The ATP-dependent Clp protease adapter protein ClpS presents a site of mixed chemistry: along a helix and the segments beside it, aliphatic side chains lie among carboxylates, histidines and a glutamine. A binder has to cover the nonpolar surface while accommodating groups that are costly to remove from water. The starting design is a helical minibinder of 83 residues.

Target sequence: MSDDRRRGDEDGGAGTGVITKTKPKTKKPSLYKVLLLNDDYTPMEFVVHVLERFFNKGRDEATVIMLHVHQHGVGICGLYTYEVAETKVTQVMDFAQQHQHPLQCTMERE

Starting binder sequence: GLSPAERAEARELREMLLAALREIARKSPGDPELQRLLRALKRRIAEVERAGGTPRGYRELIKQAFAQPLVSRADARIVEENQ

Backbone model:
């Protein structure tokens, strides 16, 4: 596990989709959910593939998450430190764009 | 009968249901509520097949399986284990 993913630096600032006014005083970093959003155009098999490739899911587990996204509109792919979650979102968005799918990936603070 | 496109969609949906059932079973040893859910869902798949194995039948079953509190609880467990 990497200890170098810094979030609680000295500048302060928002680490979520809401404005935070106070930096955490603990040494434990805040965690972020990486989310996939459902759409009517991205093939289900592509969503399974994304989960397998970028989120280390086996096929059966990826299928469960995909079906959840399909039925509820959004699903959690994993929980990560800020920098890792940001990397995952970028990787998924780039991969979907390369395959010409409108799949959206985002993140939010737990 | 189903058109070739409908047969392909039904096969895909059935395979996704079976994959989901295997994952829930893998995550739930010793959980009798999940084991009852798995048995009920297997029975419902067989019923959809006897009724013609249509994509609509499988889509409705998927909707029901993920709408029920017990299946939602199993889904939440999978998400928590992803942490």
């Amino acid at each position: 596990m990497s200890d170098d993913r810094r979030r609680g630096d000295e500048d302060g600032g928002a680490g979520t989709g809401v404005i935070t006014k106070t930096k955490p005083k603990t040494k434990k970093p805040s965690l972020y959910k990486v989310l996939l959003l459902n759409d009517d155009y991205t093939p289900m098999e592509f969503v399974v593939h994304v989960l397998e490739r970028f989120f280390n899911k086996g096929r059966d587990e990826a299928t469960v998450i995909m079906l959840h996204v399909h039925q509820h509109g959004v699903g959690i792919c994993g929980l990560y430190t800020y920098e890792v979650a940001e990397t995952k979102v970028t990787q998924v968005m780039d991969f979907a764009q390369q395959h010409q799918h409108p799949l959206q990936c985002t993140m939010e603070r737990e | 009968g189903l058109s070739p496109a409908e047969r392909a969609e039904a096969r895909e949906l059935r395979e996704m249901l079976l994959a989901a059932l295997r994952e829930i079973a893998r995550k739930s040893p010793g959980d009798p509520e999940l084991q009852r859910l798995l048995r009920a869902l297997k029975r419902r798949i067989a019923e959809v097949e006897r009724a013609g194995g249509t994509p609509r039948g499988y889509r409705e079953l998927i909707k029901q399986a993920f709408a029920q509190p017990l299946v939602s609880r199993a889904d939440a467990r999978i998400v928590e284990e992803n942490q």

All structures and effects on binding described here are computed predictions, not laboratory measurements. Each step makes one or more mutations in the incumbent, the best binder up to that point.

## Step 1: positions 26, 66 and 75

Carrying glutamine in place of Arg26, aspartate in place of Phe66 and serine in place of Asp75, the binder is predicted to bind far worse than the incumbent. Phe66 originally rests against target Leu67 and Gln71, while the other two residues only graze the target. The variant cannot be placed reliably. Exchanging an aromatic ring for a charge is the likeliest cause, although it is not tested alone.

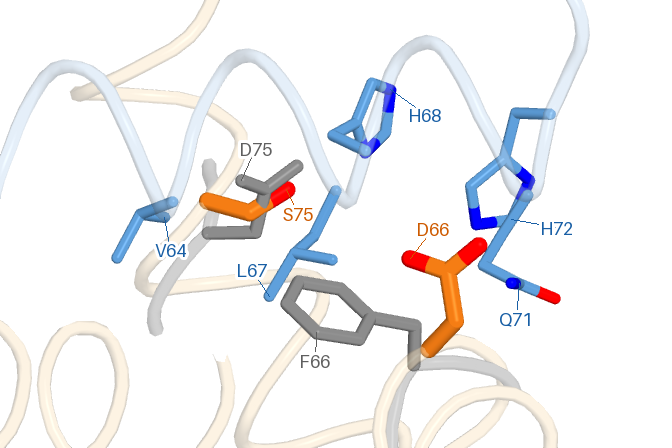
Aspartate in place of Phe66 and serine in place of Asp75, overlaid on the earlier pose, with old side chains gray, new ones orange and target Val64, Leu67, His68, Gln71 and His72 blue. The close-ups each come from a single predicted structure, whose polar contacts are dashed; the text follows the consensus of the predictions, so the two can differ.

## Step 2: positions 16, 19 and 82

Introducing phenylalanine in place of Met16, valine in place of Ala19 and isoleucine in place of Asn82 greatly weakens predicted binding. In the incumbent, Met16 lies against target Met44, Thr63, Met66 and Leu67, Ala19 meets target Asp60 and Thr63, and Asn82 has no stable partner. No dependable pose emerges, perhaps because the bulkier side chains crowd this face of helix 1.

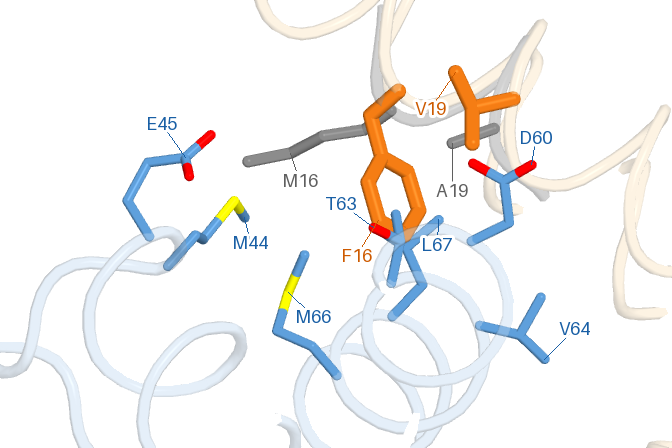
Phenylalanine in place of Met16 and valine in place of Ala19, overlaid on the earlier pose beside target Met44, Asp60, Thr63, Met66 and Leu67.

## Step 3: positions 16, 78 and 83

The combination of isoleucine in place of Met16, methionine in place of Ile78 and threonine in place of Gln83 reduces predicted affinity. The pose shifts, and residue 16 loses target Met44 while keeping its other partners. Binder Met78 reaches target Ile65, and residue 83 stays free. A β-branched residue may fit position 16 poorly, but the mutations are not separated.

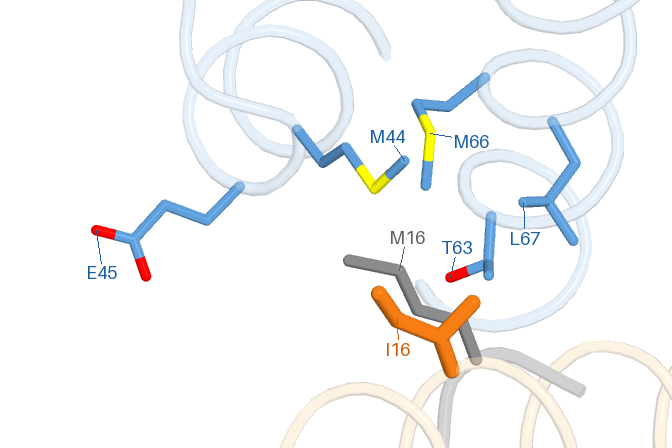
Isoleucine in place of Met16, with target Met44, Thr63, Met66 and Leu67.

## Step 4: position 19

With glutamine in place of Ala19, modelled binding is sharply reduced. The alanine sits against target Asp60 and Thr63, whereas the glutamine meets target His70 in a displaced pose. This suggests that helix 1 approaches the target too closely here to admit a larger side chain.

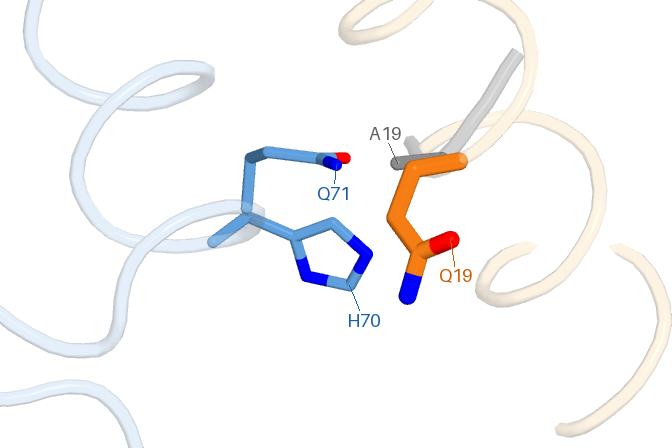
Glutamine in place of Ala19 near target His70 and Gln71, with the old binder overlaid on the new pose.

## Step 5: positions 12, 16 and 27

Consider glutamine in place of Glu12, leucine in place of Met16 and arginine in place of Lys27. Relative to the incumbent, predicted affinity is raised. Gln12 hydrogen-bonds to target Glu45, where two negative charges previously faced each other. Leu16 retains target Met44, Thr63 and Met66 but not Leu67, and Arg27 preserves the salt bridge to target Glu61. Relief of repulsion or a better aliphatic fit could contribute, and all three mutations are carried forward.

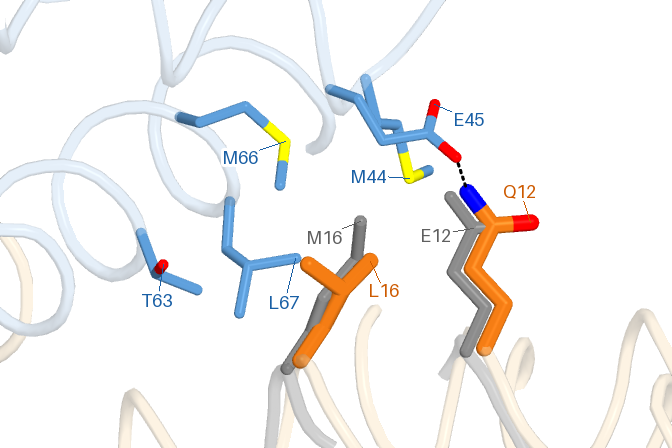
Leucine in place of Met16 and glutamine in place of Glu12, with target Met44, Glu45, Thr63, Met66 and Leu67.

## Step 6: position 24

With methionine in place of Ile24, the modelled complex appears far less stable than the incumbent's. Ile24 has no persistent target contact at this stage, and the variant's position is uncertain, so the contacts do not explain the loss. Packing within the binder may be disturbed.

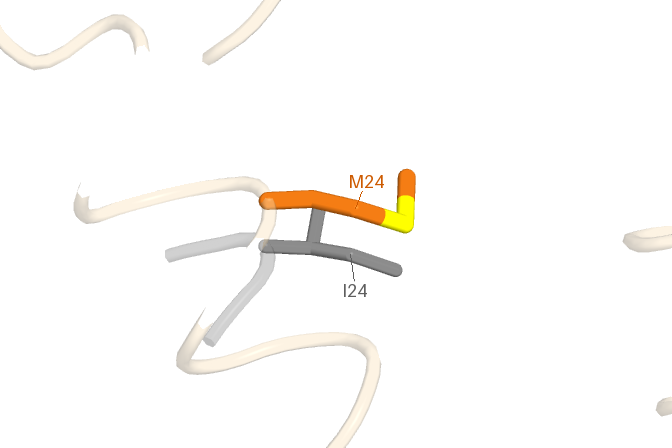
Methionine in place of Ile24, with no target residue near enough to draw.

## Step 7: position 69

Carrying asparagine in place of Pro69, the binder is severely impaired in predicted binding. The proline only brushes target His68, yet the variant has no reliable placement. Because proline restricts the backbone, its role may be to orient helix 4.

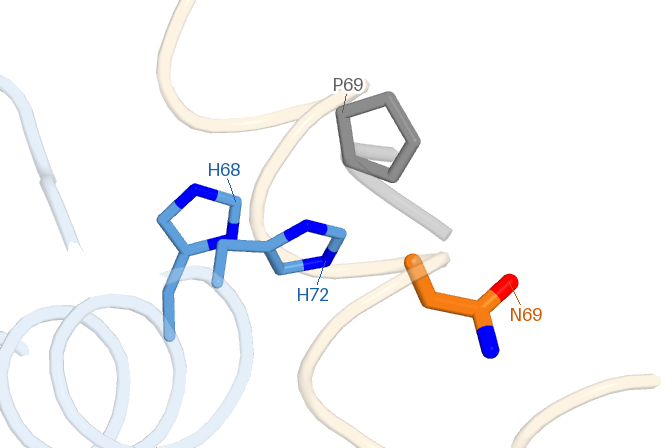
Asparagine in place of Pro69, overlaid on the earlier pose beside target His68 and His72.

## Step 8: position 75

Tyrosine in place of Asp75 greatly strengthens predicted binding. The aspartate has no lasting partner, whereas the tyrosine lies against target Ile65 and His68 and hydrogen-bonds to the backbone of target Ile76. A large ring with a polar tip seems well suited to spanning the target's helix and strand.

The pose also adjusts. Binder Leu13 and Ala20 gain target Met44 and Val64, respectively, while binder Ala19 and Arg22 stop packing against target Asp60 and binder Glu23 approaches that like charge. Tyr75 joins the incumbent.

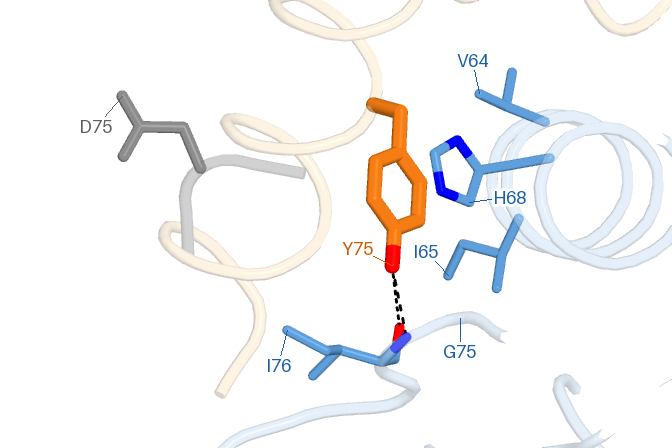
Tyrosine in place of Asp75 near target Ile65, His68 and Ile76, with the old binder overlaid on the new pose.

## Step 9: positions 20, 66 and 72

Together, serine in place of Ala20, leucine in place of Phe66 and glutamine in place of Ser72 lower computed affinity by a large margin. Phe66 contacts target Val64, Leu67, His68 and Gln71, with a backbone hydrogen bond to target His72. In a different pose, Leu66 meets only target Asp60 and Val64, Ser20 scarcely reaches that valine, and Gln72 is unengaged. Loss of the ring plausibly matters, though the other mutations may contribute.

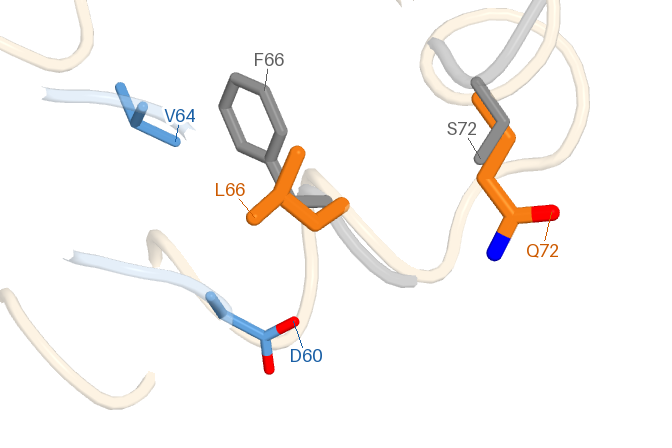
Leucine in place of Phe66 and glutamine in place of Ser72, with target Asp60 and Val64 and the old binder overlaid on the new pose.

## Step 10: positions 20, 67 and 83

With serine in place of Ala20, leucine in place of Ala67 and valine in place of Gln83, expected binding is much reduced. The contacts give no clear reason: Ser20 still meets target Val64, Leu67 grazes target His72, and Val83 gains packing against target Gly78 and Leu79. Ser20, shared with step 9, is a possible culprit, since serine is polar and favors helices less than alanine does.

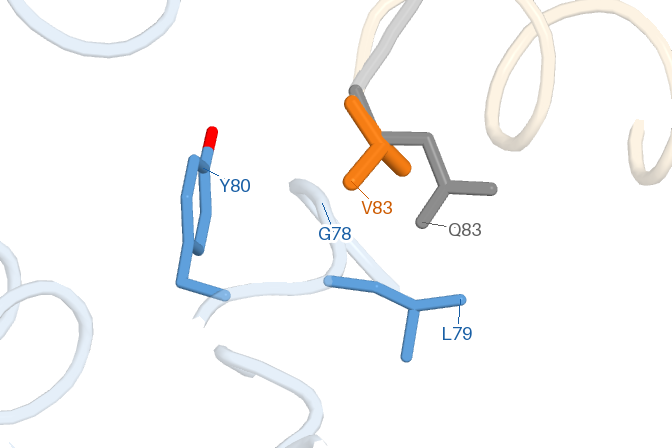
Valine in place of Gln83, with target Gly78, Leu79 and Tyr80.

## Step 11: positions 20, 63 and 72

Consider methionine in place of Ala20, histidine in place of Lys63 and threonine in place of Ser72. Predicted affinity is neither appreciably raised nor lowered. Met20 adds target Leu67 to its contact with Val64, His63 hydrogen-bonds to target Gln71 where lysine packed, and Thr72 is free. Binder Arg26 gains a salt bridge to target Glu61, but binder Phe66 loses target Val64 and His72. Gains and losses may cancel, and the incumbent stays.

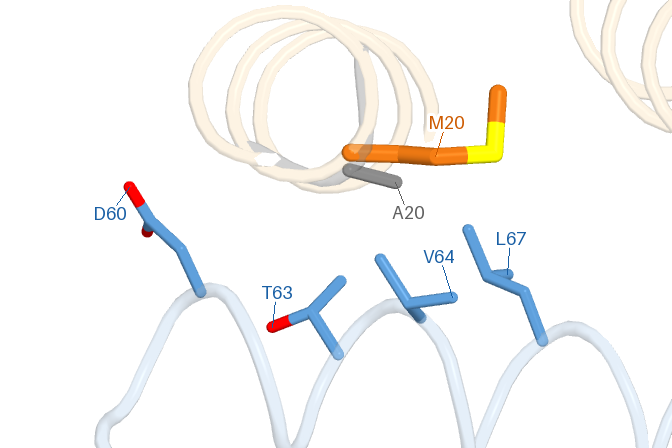
Methionine in place of Ala20, with target Asp60, Thr63, Val64 and Leu67.

## Step 12: positions 23, 66 and 82

With tyrosine in place of Glu23, lysine in place of Phe66 and arginine in place of Asn82, the computed complex appears far less stable. Tyr23 removes a negative charge near target Asp60 and Glu61, and Arg82 pairs with target Glu110. However, Lys66 gives up target Val64, His68 and His72 while gaining His70, and binder Arg27 loses its salt bridge. Removal of the phenyl ring is again suspected, without being isolated.

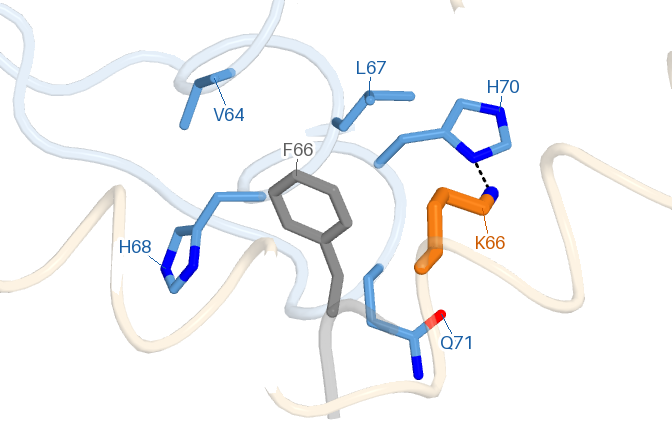
Lysine in place of Phe66, with target Val64, Leu67, His68, His70 and Gln71.

## Step 13: position 12

Carrying glutamate in place of Gln12, the binder is essentially unchanged in predicted binding. Gln12 now only skims target Glu45, and restoring a like charge there costs little. The amide introduced in step 5 therefore seems dispensable in this pose, although the incumbent keeps it.

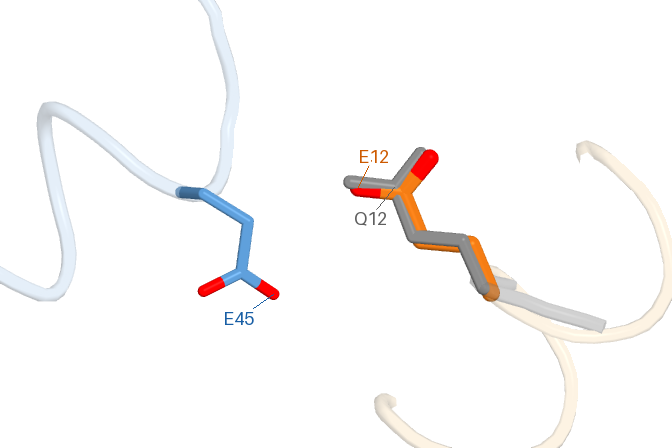
Glutamate in place of Gln12, with target Glu45.

## Step 14: position 82

Phenylalanine in place of Asn82 leaves modelled binding about the same. The asparagine touches target Lys57 and hydrogen-bonds to target Glu61, whereas the phenylalanine finds no steady partner. Those loop contacts may be worth little, or new packing between binder Val79 and target Ile65 may compensate.

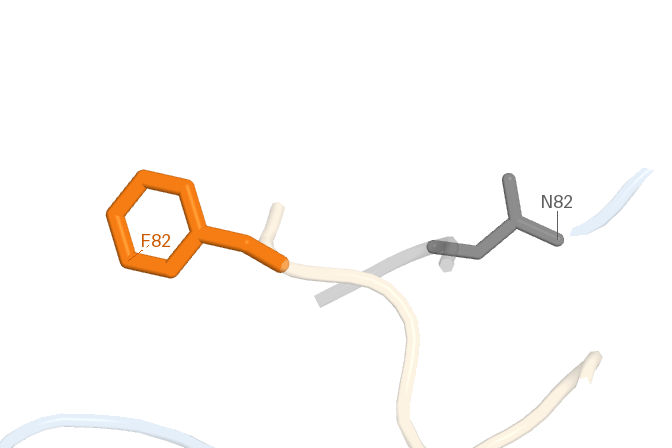
Phenylalanine in place of Asn82, with the old binder overlaid on the new pose and no target residue near enough to draw.

## Step 15: position 82

Glutamate in place of Asn82 leaves predicted affinity much as it is. Despite its complementary charge, Glu82 makes only glancing contact with target Lys57, and binder Val79 again meets target Ile65. This position appears permissive, and Asn82 is retained.

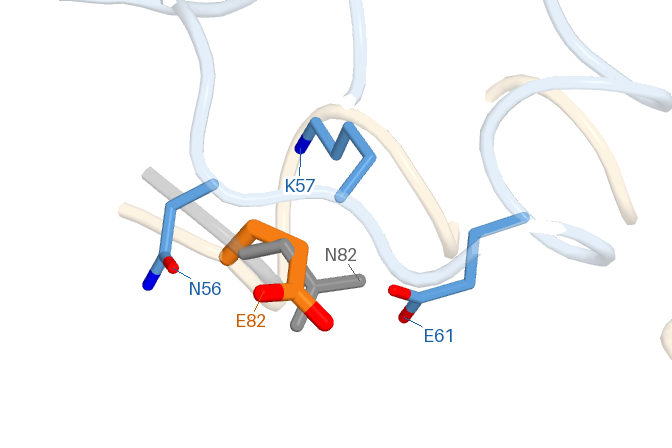
Glutamate in place of Asn82, with target Asn56, Lys57 and Glu61.

## Step 16: position 40

With glutamate in place of Ala40, computed binding is effectively unchanged. Neither residue engages the target from this position in helix 2, which probably explains the tolerance. The mutation is not kept.

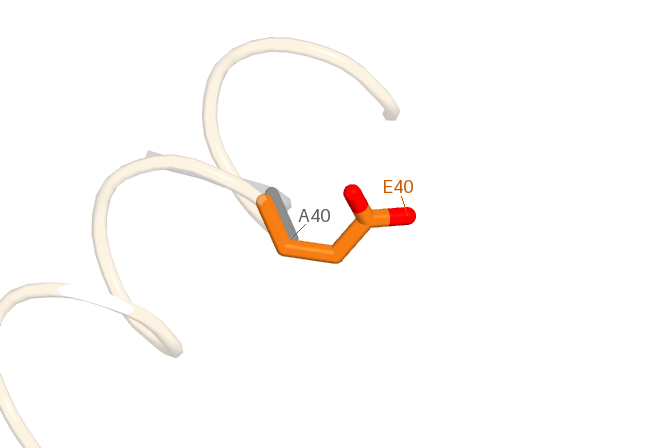
Glutamate in place of Ala40, with no target residue near enough to draw.

## Step 17: position 83

Consider tryptophan in place of Gln83. Predicted affinity stays about level with the incumbent's. The indole rests on target Leu79, which the glutamine hardly reaches, but packing at a presumably mobile chain end seems to add little. Gln83 remains.

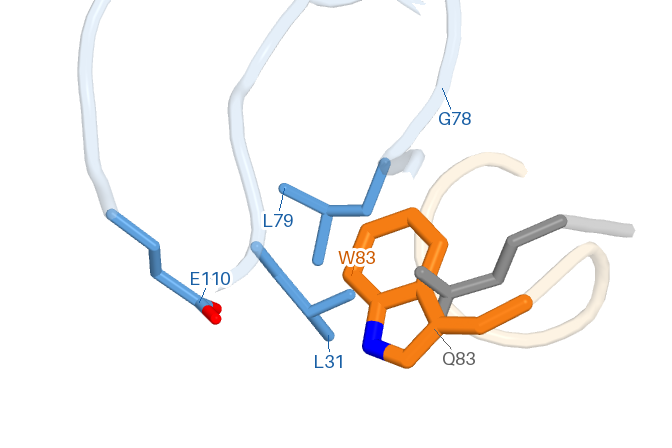
Tryptophan in place of Gln83, with target Leu31, Gly78, Leu79 and Glu110.

## Step 18: position 75

With asparagine in place of Tyr75, the modelled complex appears much less stable. Asn75 only grazes target Val64, Leu67 and His68, and both the ring's packing and the hydrogen bond to target Ile76 disappear. As the pose shifts, binder Ala20 and Phe66 lose target Val64. Like aspartate, asparagine is probably too short and polar to fill this space.

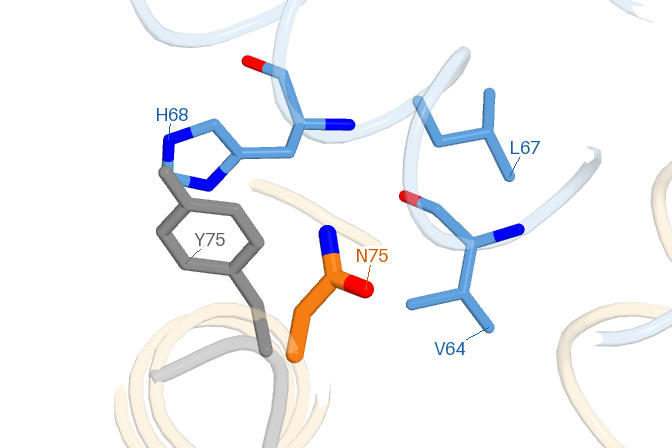
Asparagine in place of Tyr75 near target Val64, Leu67 and His68, with the old binder overlaid on the new pose.

## The resulting design

The best design overall is that of step 8, which is predicted to bind far better than the starting binder and has a confidently modelled interface. It carries Gln12, Leu16, Arg27 and Tyr75.

Final binder sequence: GLSPAERAEARQLRELLLAALREIARRSPGDPELQRLLRALKRRIAEVERAGGTPRGYRELIKQAFAQPLVSRAYARIVEENQ

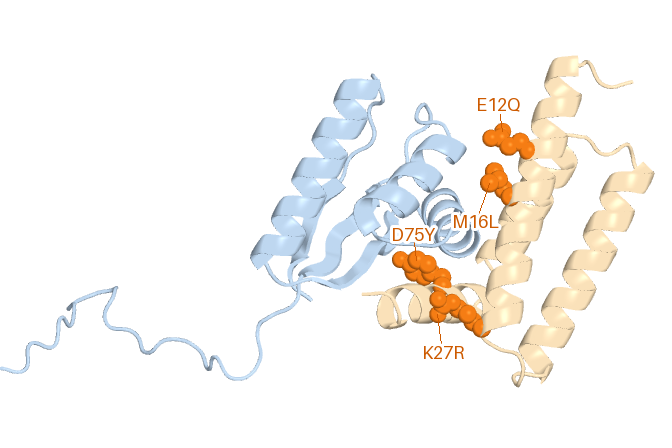
The whole final complex, with the target pale blue, the binder pale orange and side chains that differ from the start as orange spheres.

The predictions favor two aromatic residues on the binder. Tyr75, the best supported, covers target Ile65 and His68 and bonds to the backbone of Ile76. Phe66 covers target Val64, Leu67, His68 and Gln71, and every variant lacking it fares far worse, though each has other mutations too. Binder Ile62, Ile78 and Val79 extend this nonpolar surface.

On helix 1, the favored arrangement has leucine at 16 against target Met44, Thr63 and Met66, a small residue at 19 against target Thr63, and probably a nonpolar one at 20 against target Val64. Binder Arg22 and Arg27 supply positive charges for target Asp60 and Glu61.

The predictions argue against short polar residues at 75, loss of the ring at 66 and added bulk at 19. They also favor keeping Pro69 and Ile24, the latter touching target Val64 in the final model. Binder positions 12, 40, 82 and 83 tolerate the single mutations tried but gain nothing from them.